# An antibody Fv against a SnoaL-like domain-containing protein

The target is a SnoaL-like domain-containing protein from Actinomycetes.

Target sequence: MTQASHKPDETAVSAALFAEIQQFYGRHMRAMDECRVEDWTGDFMHDAVFATNARPEPQHGRAEIAQNAEAAARQLQEKGILRRHCVTTLELQQATGLTLLAKTYALITKTVVGARSELEFVCTCEDVLVQHEGRWFIRHRQVYRDDLPKV

Starting Fv, with the heavy and light chains each numbered sequentially: VH: QVQLVQSGAEVKKPGASVKVSCKASGYTFDTLVINWVRQATGQGLEWMGGMISNPDVAGYAQKFQGRVTMTTNTAISTAYMELSSLRSEDTAVYYCVRFATPSDSGGSGTVNEPWGQGTLVTVSS VL: QSVLTQPPSASGTPGQRVTISCSGSSSNIGIAYVSWYQQLPGTAPKLLIYSNNKRPSGVPDRFSGSKSGTSASLAIGGLQSEDEADYYCAAEDDSPDISYVFGGGTRLTVL

A model of the two together, with the target as the first chain:
């Protein structure tokens, strides 16, 4: 039986691509945490879908996603709340040559200045990422908060 | 080994709709990536759209936007293509095709393999 | 109108080498892998070349593919009468969603 472990599997996600997506998520979530909503929103396709078990209906399109993110950022600032989205445990699957399925955990912390930092939410995130004009974009995001029912 | 078996031939009148099914066997993953390709008699291959199941994400060729809907039922490993407002020029053989990586282990590179046997849809008055 | 351009026909004699061109753009062949399909009369297409230049099991090594820039080529060496078929190139296209494009097809005649 020939040992295939001596060659990279031509269908495997390359180490370079994995690192590229890791950096994408780093930039993406830092933008949200620093309230740079336009930068964060720019990572979504114009017709992207963002679904979560914390909302009754998915958000459709970049404009709705941006509007909700701006409202959420404003509320956090008004309450003096610092959030950090610690995205980890990246698992990638190549769906097509230009489309990736990305699964991550998100550990979301909450801090008010002068108080102890707390783990606020643990989420799973399932993204469909599309490569377009040399960049990666989120075409579909599904988030599940562990503290809520998945339905 | 993956096989795709399509529903039988259909005869439709102009203005009607058709829904073609494509059942995958030998499929062991939750995710199914299916393309739909048609071919009119004596013509070339025409990509209509493709779909990733779980989550359901579809891309449609601009020519078919607004007339085509692609769905899946992952519990029975079946993909569907529905084409509405049929015209005589929609007479063609419709293929479902797995959009796969060469080894089914994830990675770079994709191919259309295997192909379903084809479904003839005839639109005539 | 196909997005990828192929000559509508090609011909050769047994034993000769024939090439079939496929011209695309920076939004498809320039960034994506090219596949080639063979279609015999009355049958579904069959994968012939994937990942620009690789052959699936069962495809003879006289079939070869290549890609340069925004163009691809299929070469058939040692032409045989059973090679008479339609040949299509295909690639993913740079689109906000799943998008795929085929060439218009080349009918190969073995003289």
């Amino acid at each position: 039986m020939t040992q295939a472990s001596h060659k990279p599997d031509e269908t495997a996600v390359s180490a370079a691509l994995f690192a590229e997506i890791q950096q994408f998520y780093g930039r993406h979530m830092r933008a949200m945490d620093e309230c740079r909503v336009e930068d964060w929103t720019g990572d979504f396709m114009h017709d992207a879908v963002f679904a979560t078990n914390a909302r009754p209906e998915p958000q459709h399109g970049r404009a709705e996603i941006a509007q909700n993110a701006e409202a959420a950022a404003r509320q956090l600032q008004e309450k003096g709340i610092l959030r950090r989205h610690c995205v980890t445990t990246l698992e990638l699957q190549q769906a097509t040559g230009l489309t990736l399925l990305a699964k991550t955990y998100a550990l979301i912390t909450k801090t008010v200045v002068g108080a102890r930092s707390e783990l606020e939410f643990v989420c799973t995130c399932e993204d469909v990422l599309v490569q377009h004009e040399g960049r990666w974009f989120i075409r579909h995001r599904q988030v599940y908060r562990d503290d809520l029912p998945k339905v | 080994q993956v096989q795709l078996v399509q529903s039988g031939a259909e005869v439709k009148k102009p203005g009607a709709s058709v829904k073609v099914s494509c059942k995958a066997s030998g499929y062991t993953f939750d995710t199914l990536v299916i393309n739909w390709v048609r071919q009119a008699t004596g013509q070339g291959l025409e990509w209509m759209g493709g779909m990733i199941s779980n989550p359901d994400v579809a891309g449609y060729a601009q020519k078919f936007q607004g007339r085509v809907t692609m769905t899946t039922n992952t519990a029975i490993s079946t993909a569907y293509m529905e084409l509405s407002s049929l015209r005589s020029e929609d007479t063609a053989v419709y293929y479902c095709v797995r959009f796969a990586t060469p080894s089914d282990s994830g990675g770079s590179g994709t191919v259309n393999e295997p192909w379903g046997q084809g479904t003839l849809v005839t639109v005539s008055s | 109108q196909s997005v990828l351009t192929q000559p509508p026909s090609a011909s050769g004699t047994p034993g000769q080498r024939v090439t079939i061109s496929c011209s695309g753009s920076s939004s498809n062949i320039g960034i994506a892998y090219v596949s080639w399909y063979q279609q015999l009369p009355g049958t579904a297409p069959k994968l012939l070349i994937y990942s620009n230049n690789k052959r699936p099991s069962g495809v003879p090594d006289r079939f070869s593919g290549s890609k340069s820039g925004t163009s691809a080529s299929l070469a058939i060496g040692g032409l045989q009468s059973e090679d008479e078929a339609d040949y299509y190139c295909a690639a993913e296209d740079d689109s906000p969603d799943i998008s795929y494009v085929f060439g218009g097809g080349t009918r190969l005649t073995v003289l």

All structures and outcomes here are computed rather than measured, with binding judged from predicted models of the complex.

## Light CDR3 and the heavy-chain loops

The first variant is heavy p.Gly106Asp + light p.Asp97Tyr. Predicted binding is enhanced, and it becomes the incumbent, the best design so far and the base for further swaps. Light Asp97 forms a salt bridge with target Arg139 but also lies near the like-charged target Asp47. Tyrosine gives up the bridge and rests against Asp47, plausibly relieving repulsion. Heavy Gly106 grazes target Ala12 and Val13, whereas the aspartate finds no lasting partner. The pose also moves, and neither swap can be credited alone.

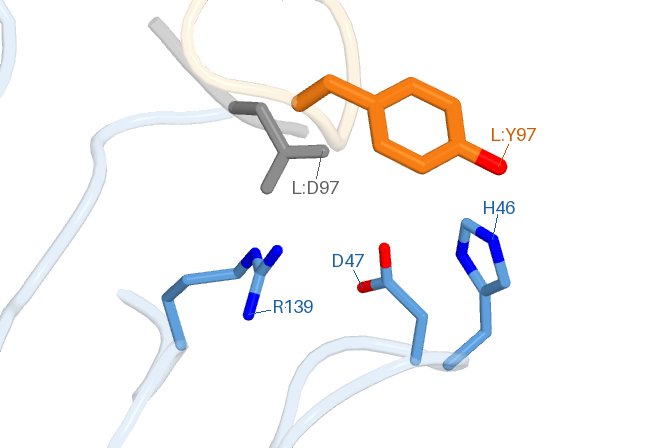
Light p.Asp97Tyr near target His46, Asp47 and Arg139, with the old side chain gray, the new one orange and target residues blue. In every panel, a dashed line is a polar contact in that particular model; the text goes by what most predictions agree on, which may be fewer bonds.

Computationally, the binder carrying heavy p.Ser103Met binds comparably to the incumbent, and the swap is not kept. In CDR3, the serine only brushes target Ala12, while the longer methionine lies against target Asp9 in a shifted pose. A nonpolar side chain probably gains little from an acidic neighbor.

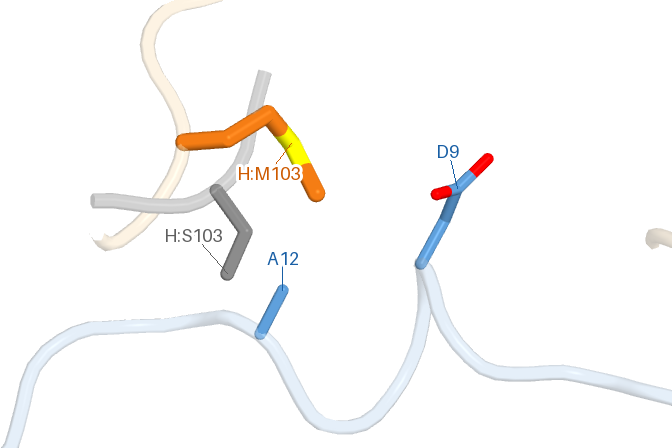
Heavy p.Ser103Met near target Asp9 and Ala12, with the old binder superposed on the new pose.

The pair heavy p.Asn54Asp + light p.Tyr97Arg is predicted to be unfavorable for binding and is discarded. Heavy Asn54 in CDR2 has no regular contact; aspartate there pairs with target Lys103 but approaches target Glu126. Light Arg97 replaces the tyrosine's packing on target Asp47 with a salt bridge, yet comes close to target Arg139. The pose changes as well. Each new charge meets both an opposite and a like charge, so repulsion and the cost of shedding water may outweigh the bridges.

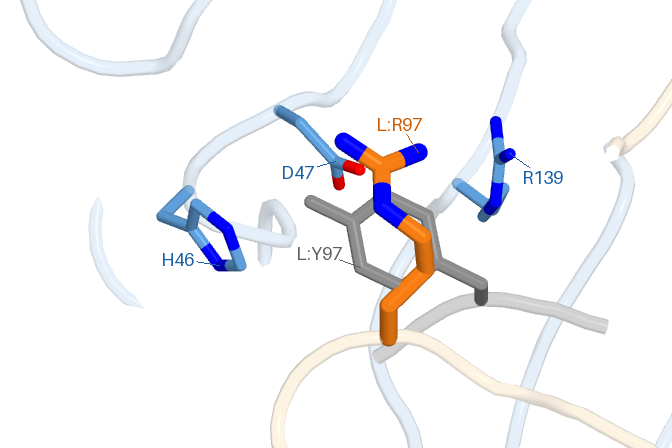
Light p.Tyr97Arg beside target His46, Asp47 and Arg139.

Heavy p.Ile52Asn + p.Thr110Gln, compared with the incumbent, produces much looser predicted binding and is dropped. In the incumbent, heavy Ile52 in CDR2 leans on target Leu101, and heavy Thr110 in CDR3 on target Thr96. The variant yields no reliable model of the complex, so its contacts cannot be read. Putting a polar amide against leucine is a plausible cause, although the glutamine could also be responsible.

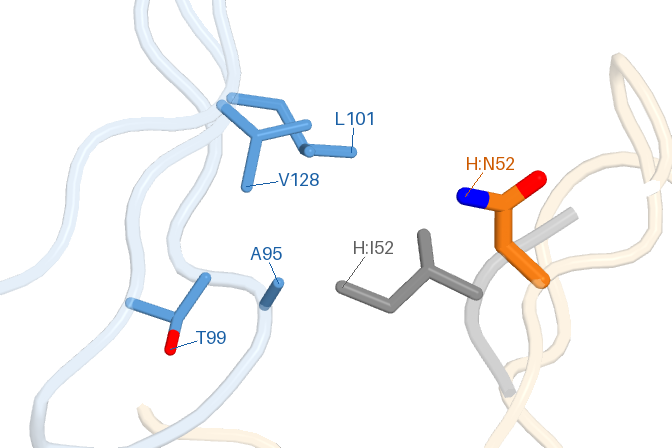
Heavy p.Ile52Asn, superposed on the earlier pose, with target Ala95, Thr99, Leu101 and Val128.

## The segment around target Thr96 and its neighbors

Heavy p.Thr110Asp renders the modelled binder stickier toward the target and is carried forward. The threonine's contact with target Thr96 disappears, and the aspartate makes no persistent contact of its own. Instead the pose shifts, bringing heavy Thr101 onto target Thr96 and heavy Pro102 onto target Gln94 and Gly97. The benefit belongs to this single swap but appears indirect, perhaps through a better seating of CDR3. Threonine is evidently dispensable here, which casts more suspicion on heavy Asn52 in the preceding variant.

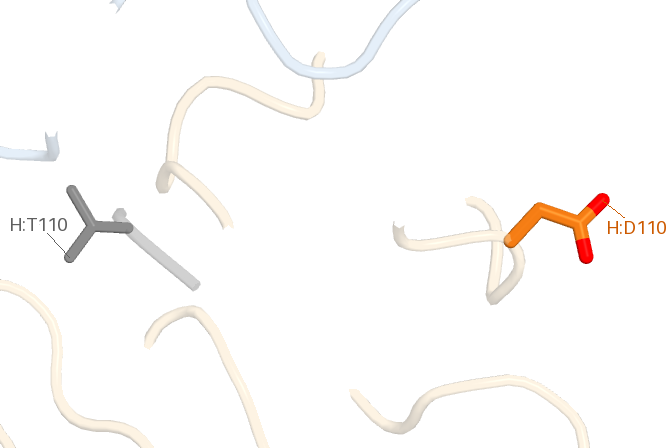
Heavy p.Thr110Asp, with the old binder superposed on the new pose and no target residue near enough to draw.

For heavy p.Asp106Phe + p.Asn112His, the prediction is a probable impairment, and the incumbent stands. Unlike the aspartate, heavy Phe106 reaches the target, covering Ala12, Val13 and Ser14. However, heavy His112 loses the asparagine's hydrogen bond to target Glu10. As the pose moves, light Ile98 gains target Leu98 and Val130, but heavy Ser103 loses its hydrogen bond to the backbone of target Ala12. Light Tyr97 also loses a hydrogen bond to target Asp47 and its packing on target Arg139. The added packing apparently fails to repay these losses.

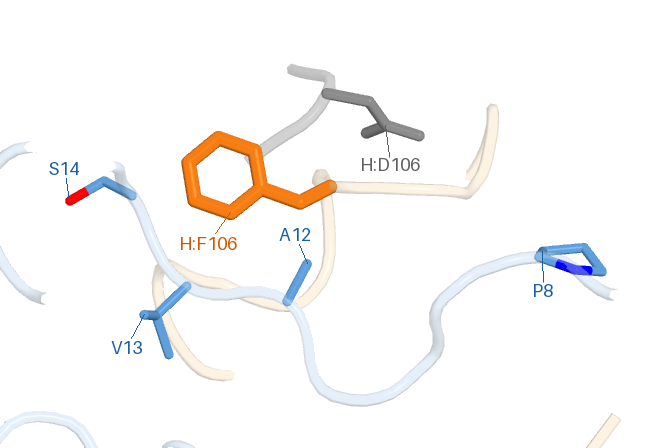
Heavy p.Asp106Phe with target Pro8, Ala12, Val13 and Ser14.

Next, heavy p.Pro55Phe + p.Asp106Gly is examined. Computed binding is enhanced, and both swaps are retained, restoring the original heavy Gly106. Heavy Pro55 in CDR2 sits on target Val128 and His140; phenylalanine keeps both and extends to target Leu101. A broad aromatic ring suits this largely nonpolar strand surface. Heavy position 106 has no stable contact before or after, making the ring the likelier contributor, though it is not tested alone. Elsewhere, heavy Val57 meets target Arg139 and heavy Ser103 bonds to the backbone of target Thr11, while light Ala32 leaves target Leu98.

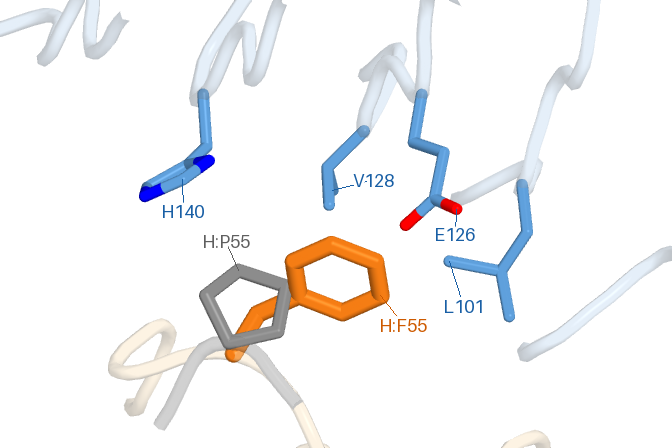
Heavy p.Pro55Phe with target Leu101, Glu126, Val128 and His140.

Computationally, the binder carrying heavy p.Ser108Ala + light p.Glu92Asn compares very unfavorably with the incumbent and is rejected. No credible pose emerges. Heavy Ser108 has no consistent target contact to lose. Light Glu92 in CDR3, by contrast, hydrogen-bonds to target Thr96 and to the backbone of target Gly97 and Leu98, against which it also packs. Asparagine is shorter and uncharged, so it probably cannot reproduce this network, although the pairing leaves that an inference.

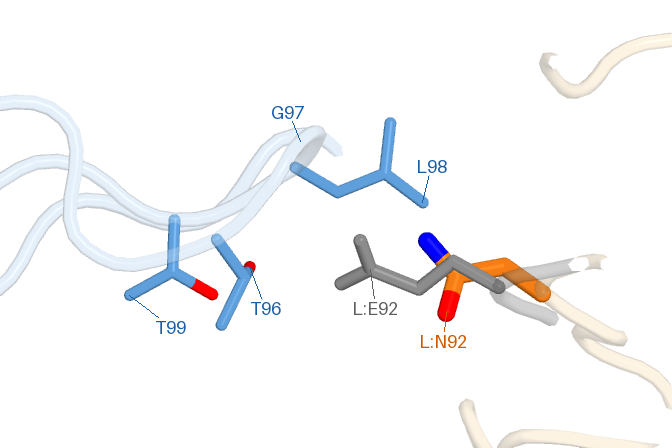
Light p.Glu92Asn, superposed on the earlier pose, with target Thr96, Gly97, Leu98 and Thr99.

Heavy p.Ala58Lys + p.Ser108Thr is predicted to be favorable for binding, and both swaps enter the incumbent. Heavy position 58 in CDR2 stays free of regular target contact with either side chain. Heavy Thr108 just reaches target Lys7 and Pro8, where serine has no steady partner. Such faint contacts do not explain the gain.

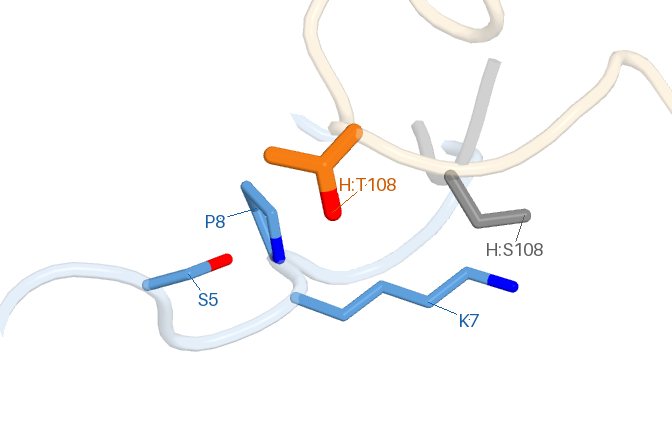
Heavy p.Ser108Thr near target Ser5, Lys7 and Pro8.

## The light-chain loops and their heavy-chain partners

Light p.Asp94Thr, set against the incumbent, produces looser predicted binding and is not adopted. This CDR3 aspartate lies against target His132 and hydrogen-bonds both to it and to the backbone of target Glu133. Threonine merely skims target Leu98, Gln131 and His132. Packing reshuffles elsewhere: heavy Ile52, heavy Thr108 and light Tyr97 gain contacts, while heavy Val57 and light Pro96 lose some. This isolated swap suggests that the target loop favors a carboxylate, which can accept hydrogen bonds from both histidine and backbone.

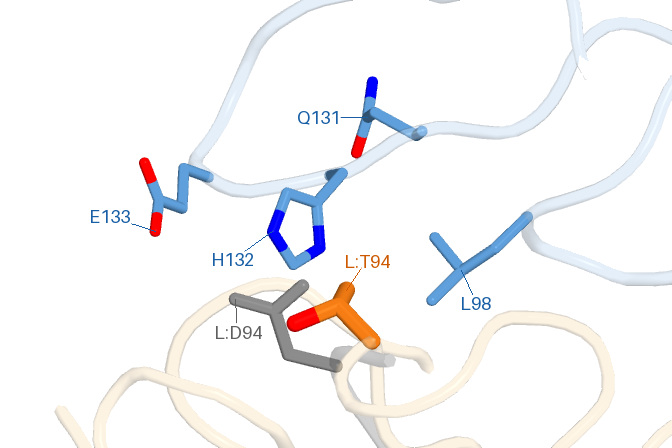
Light p.Asp94Thr with target Leu98, Gln131, His132 and Glu133.

Light p.Ile29Gly + p.Asp93Leu makes the binder stickier toward the target in the model, and the variant becomes the incumbent. Light position 29 in CDR1 has no lasting contact either way, and light position 93 in CDR3 only grazes target Leu98 with either residue. The differences appear elsewhere: heavy Thr31 settles on target Gln93 and heavy Phe55 gains packing on target Glu126 and His140, while light Ile31 leaves target Leu98. A change in loop shape is conceivable, but the swapped residues' own contacts do not account for the result.

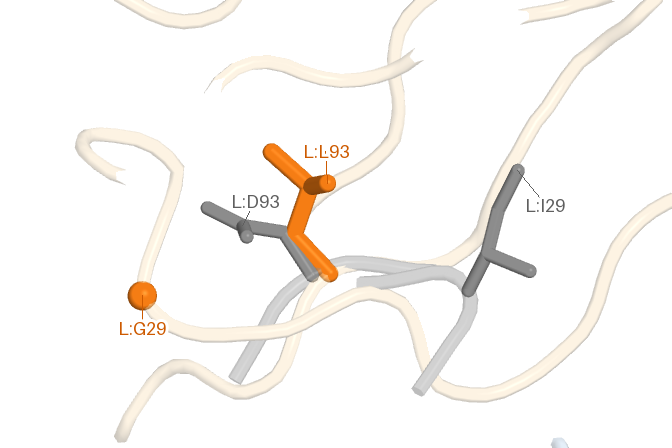
Light p.Asp93Leu and p.Ile29Gly, with no target residue near enough to draw.

For light p.Tyr33Arg + p.Tyr100His, the model indicates a probable impairment, so neither swap is kept. Light Tyr33 in CDR1 covers target Gly97 and Leu98, whereas arginine hardly reaches Gly97. Light His100 in CDR3 loses the tyrosine's marginal contact with target Thr96, and light Tyr97 no longer packs on target Asp47. A flat ring probably fits the exposed glycine and adjoining leucine better than a flexible, charged chain does.

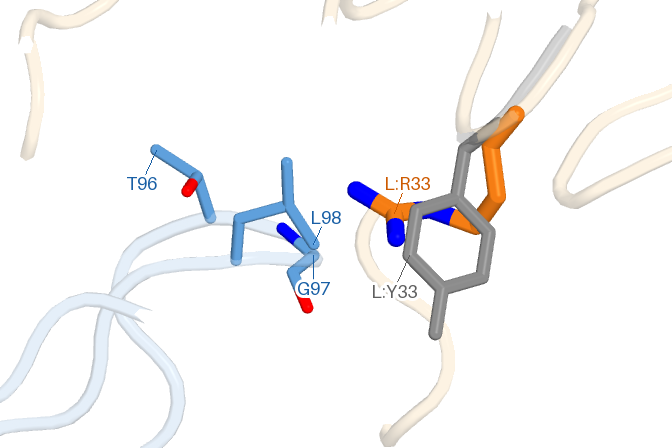
Light p.Tyr33Arg with target Thr96, Gly97 and Leu98.

Here heavy p.Val57Ile + light p.Ala32Val is examined. Predicted binding is essentially unaffected, and the incumbent remains. Heavy Ile57 in CDR2 keeps the valine's contact with target Val128 but not with target Arg139. Light Val32 in CDR1 rests on target Leu98, as alanine does in the incumbent. Heavy Phe55 exchanges target Leu101 for Gln142. The extra bulk seems tolerated but brings no net gain.

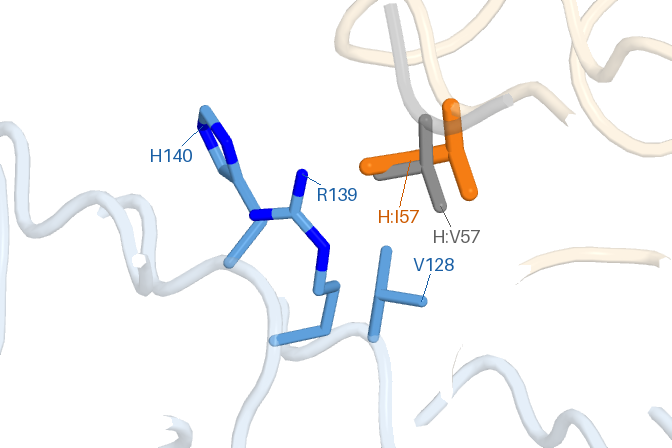
Heavy p.Val57Ile with target Val128, Arg139 and His140.

Computationally, the binder carrying heavy p.Lys58Ala + light p.Tyr97Asn binds about as well as the incumbent and does not replace it. Heavy position 58 again lacks a stable partner. Light Tyr97 hydrogen-bonds to target Asp47 and packs against it and target Arg139; asparagine instead hydrogen-bonds to Arg139. Heavy Phe55 loses target Leu101 and Glu126, and the backbone of light Pro96 loses its bond to target Arg139. Taken with the aspartate and arginine variants, this suggests that light position 97 mainly needs an uncharged, hydrogen-bonding side chain.

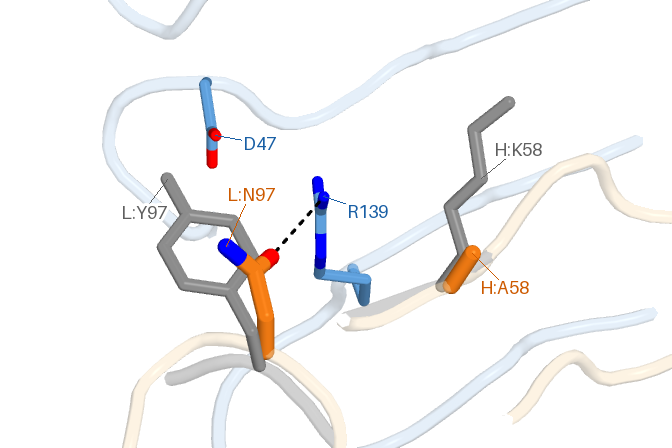
Light p.Tyr97Asn and heavy p.Lys58Ala, with target Asp47 and Arg139.

Heavy p.Val33Ile + light p.Tyr33Ser is predicted to be unfavorable for binding and is set aside. Heavy Val33 in CDR1 contacts target Ala95 and Thr96, while isoleucine retains only Thr96. Light Ser33 loses the tyrosine's cover of target Gly97 and Leu98 altogether. Both variants that remove this ring fare worse, which supports a role for it, although each includes a second swap.

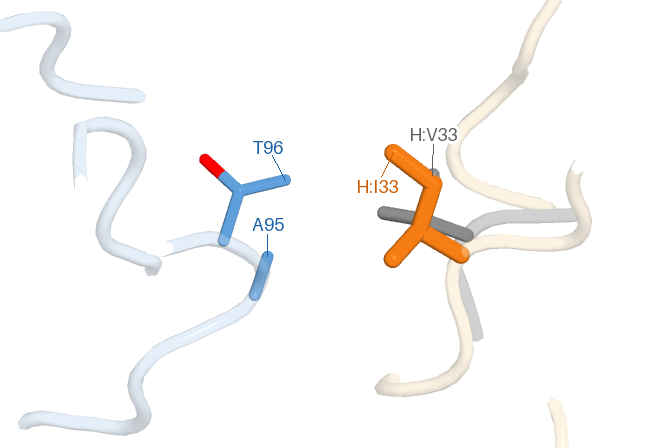
Heavy p.Val33Ile with target Ala95 and Thr96.

## The interface as a whole

The best design overall is the incumbent established by light p.Ile29Gly + p.Asp93Leu. It carries heavy p.Pro55Phe + p.Ala58Lys + p.Ser108Thr + p.Thr110Asp and light p.Ile29Gly + p.Asp93Leu + p.Asp97Tyr. Its predicted binding is far better than that of the starting Fv, and its interface is modelled with confidence.

Final sequence: VH: QVQLVQSGAEVKKPGASVKVSCKASGYTFDTLVINWVRQATGQGLEWMGGMISNFDVKGYAQKFQGRVTMTTNTAISTAYMELSSLRSEDTAVYYCVRFATPSDSGGTGDVNEPWGQGTLVTVSS VL: QSVLTQPPSASGTPGQRVTISCSGSSSNGGIAYVSWYQQLPGTAPKLLIYSNNKRPSGVPDRFSGSKSGTSASLAIGGLQSEDEADYYCAAELDSPYISYVFGGGTRLTVL

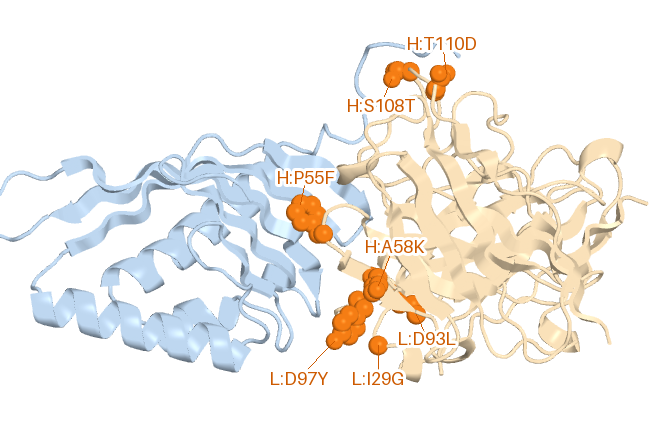
The whole final complex, with the target pale blue, the binder pale orange and side chains that differ from the start as orange spheres.

The predictions favor a binder that grips the target segment from Gln93 to Leu98. Light Glu92 supplies a long carboxylate for hydrogen bonds to target Thr96 and the adjoining backbone, and light Tyr33 lays a ring over target Gly97 and Leu98. Compact side chains at heavy 31, 33 and 101 to 103 and at light 32 complete the fit. A further carboxylate, light Asp94, holds the loop at target His132 and Glu133, with light Pro96 alongside.

On the strand surface around target Leu101, Val128 and His140, the models favor nonpolar side chains: an aromatic ring at heavy 55 and branched aliphatic residues at heavy 52 and 57. Between target Asp47 and Arg139, they favor a neutral hydrogen-bonding residue at light 97, such as tyrosine or asparagine. Aspartate is preferred to threonine at heavy 110, apparently for an indirect effect on the pose.

The predictions argue against replacing the carboxylates at light 92 and 94, removing the ring at light 33, making heavy 52 polar, or placing charges where the target presents both signs. They also give no support to adding bulk in heavy CDR3 merely to reach target Asp9 to Ser14.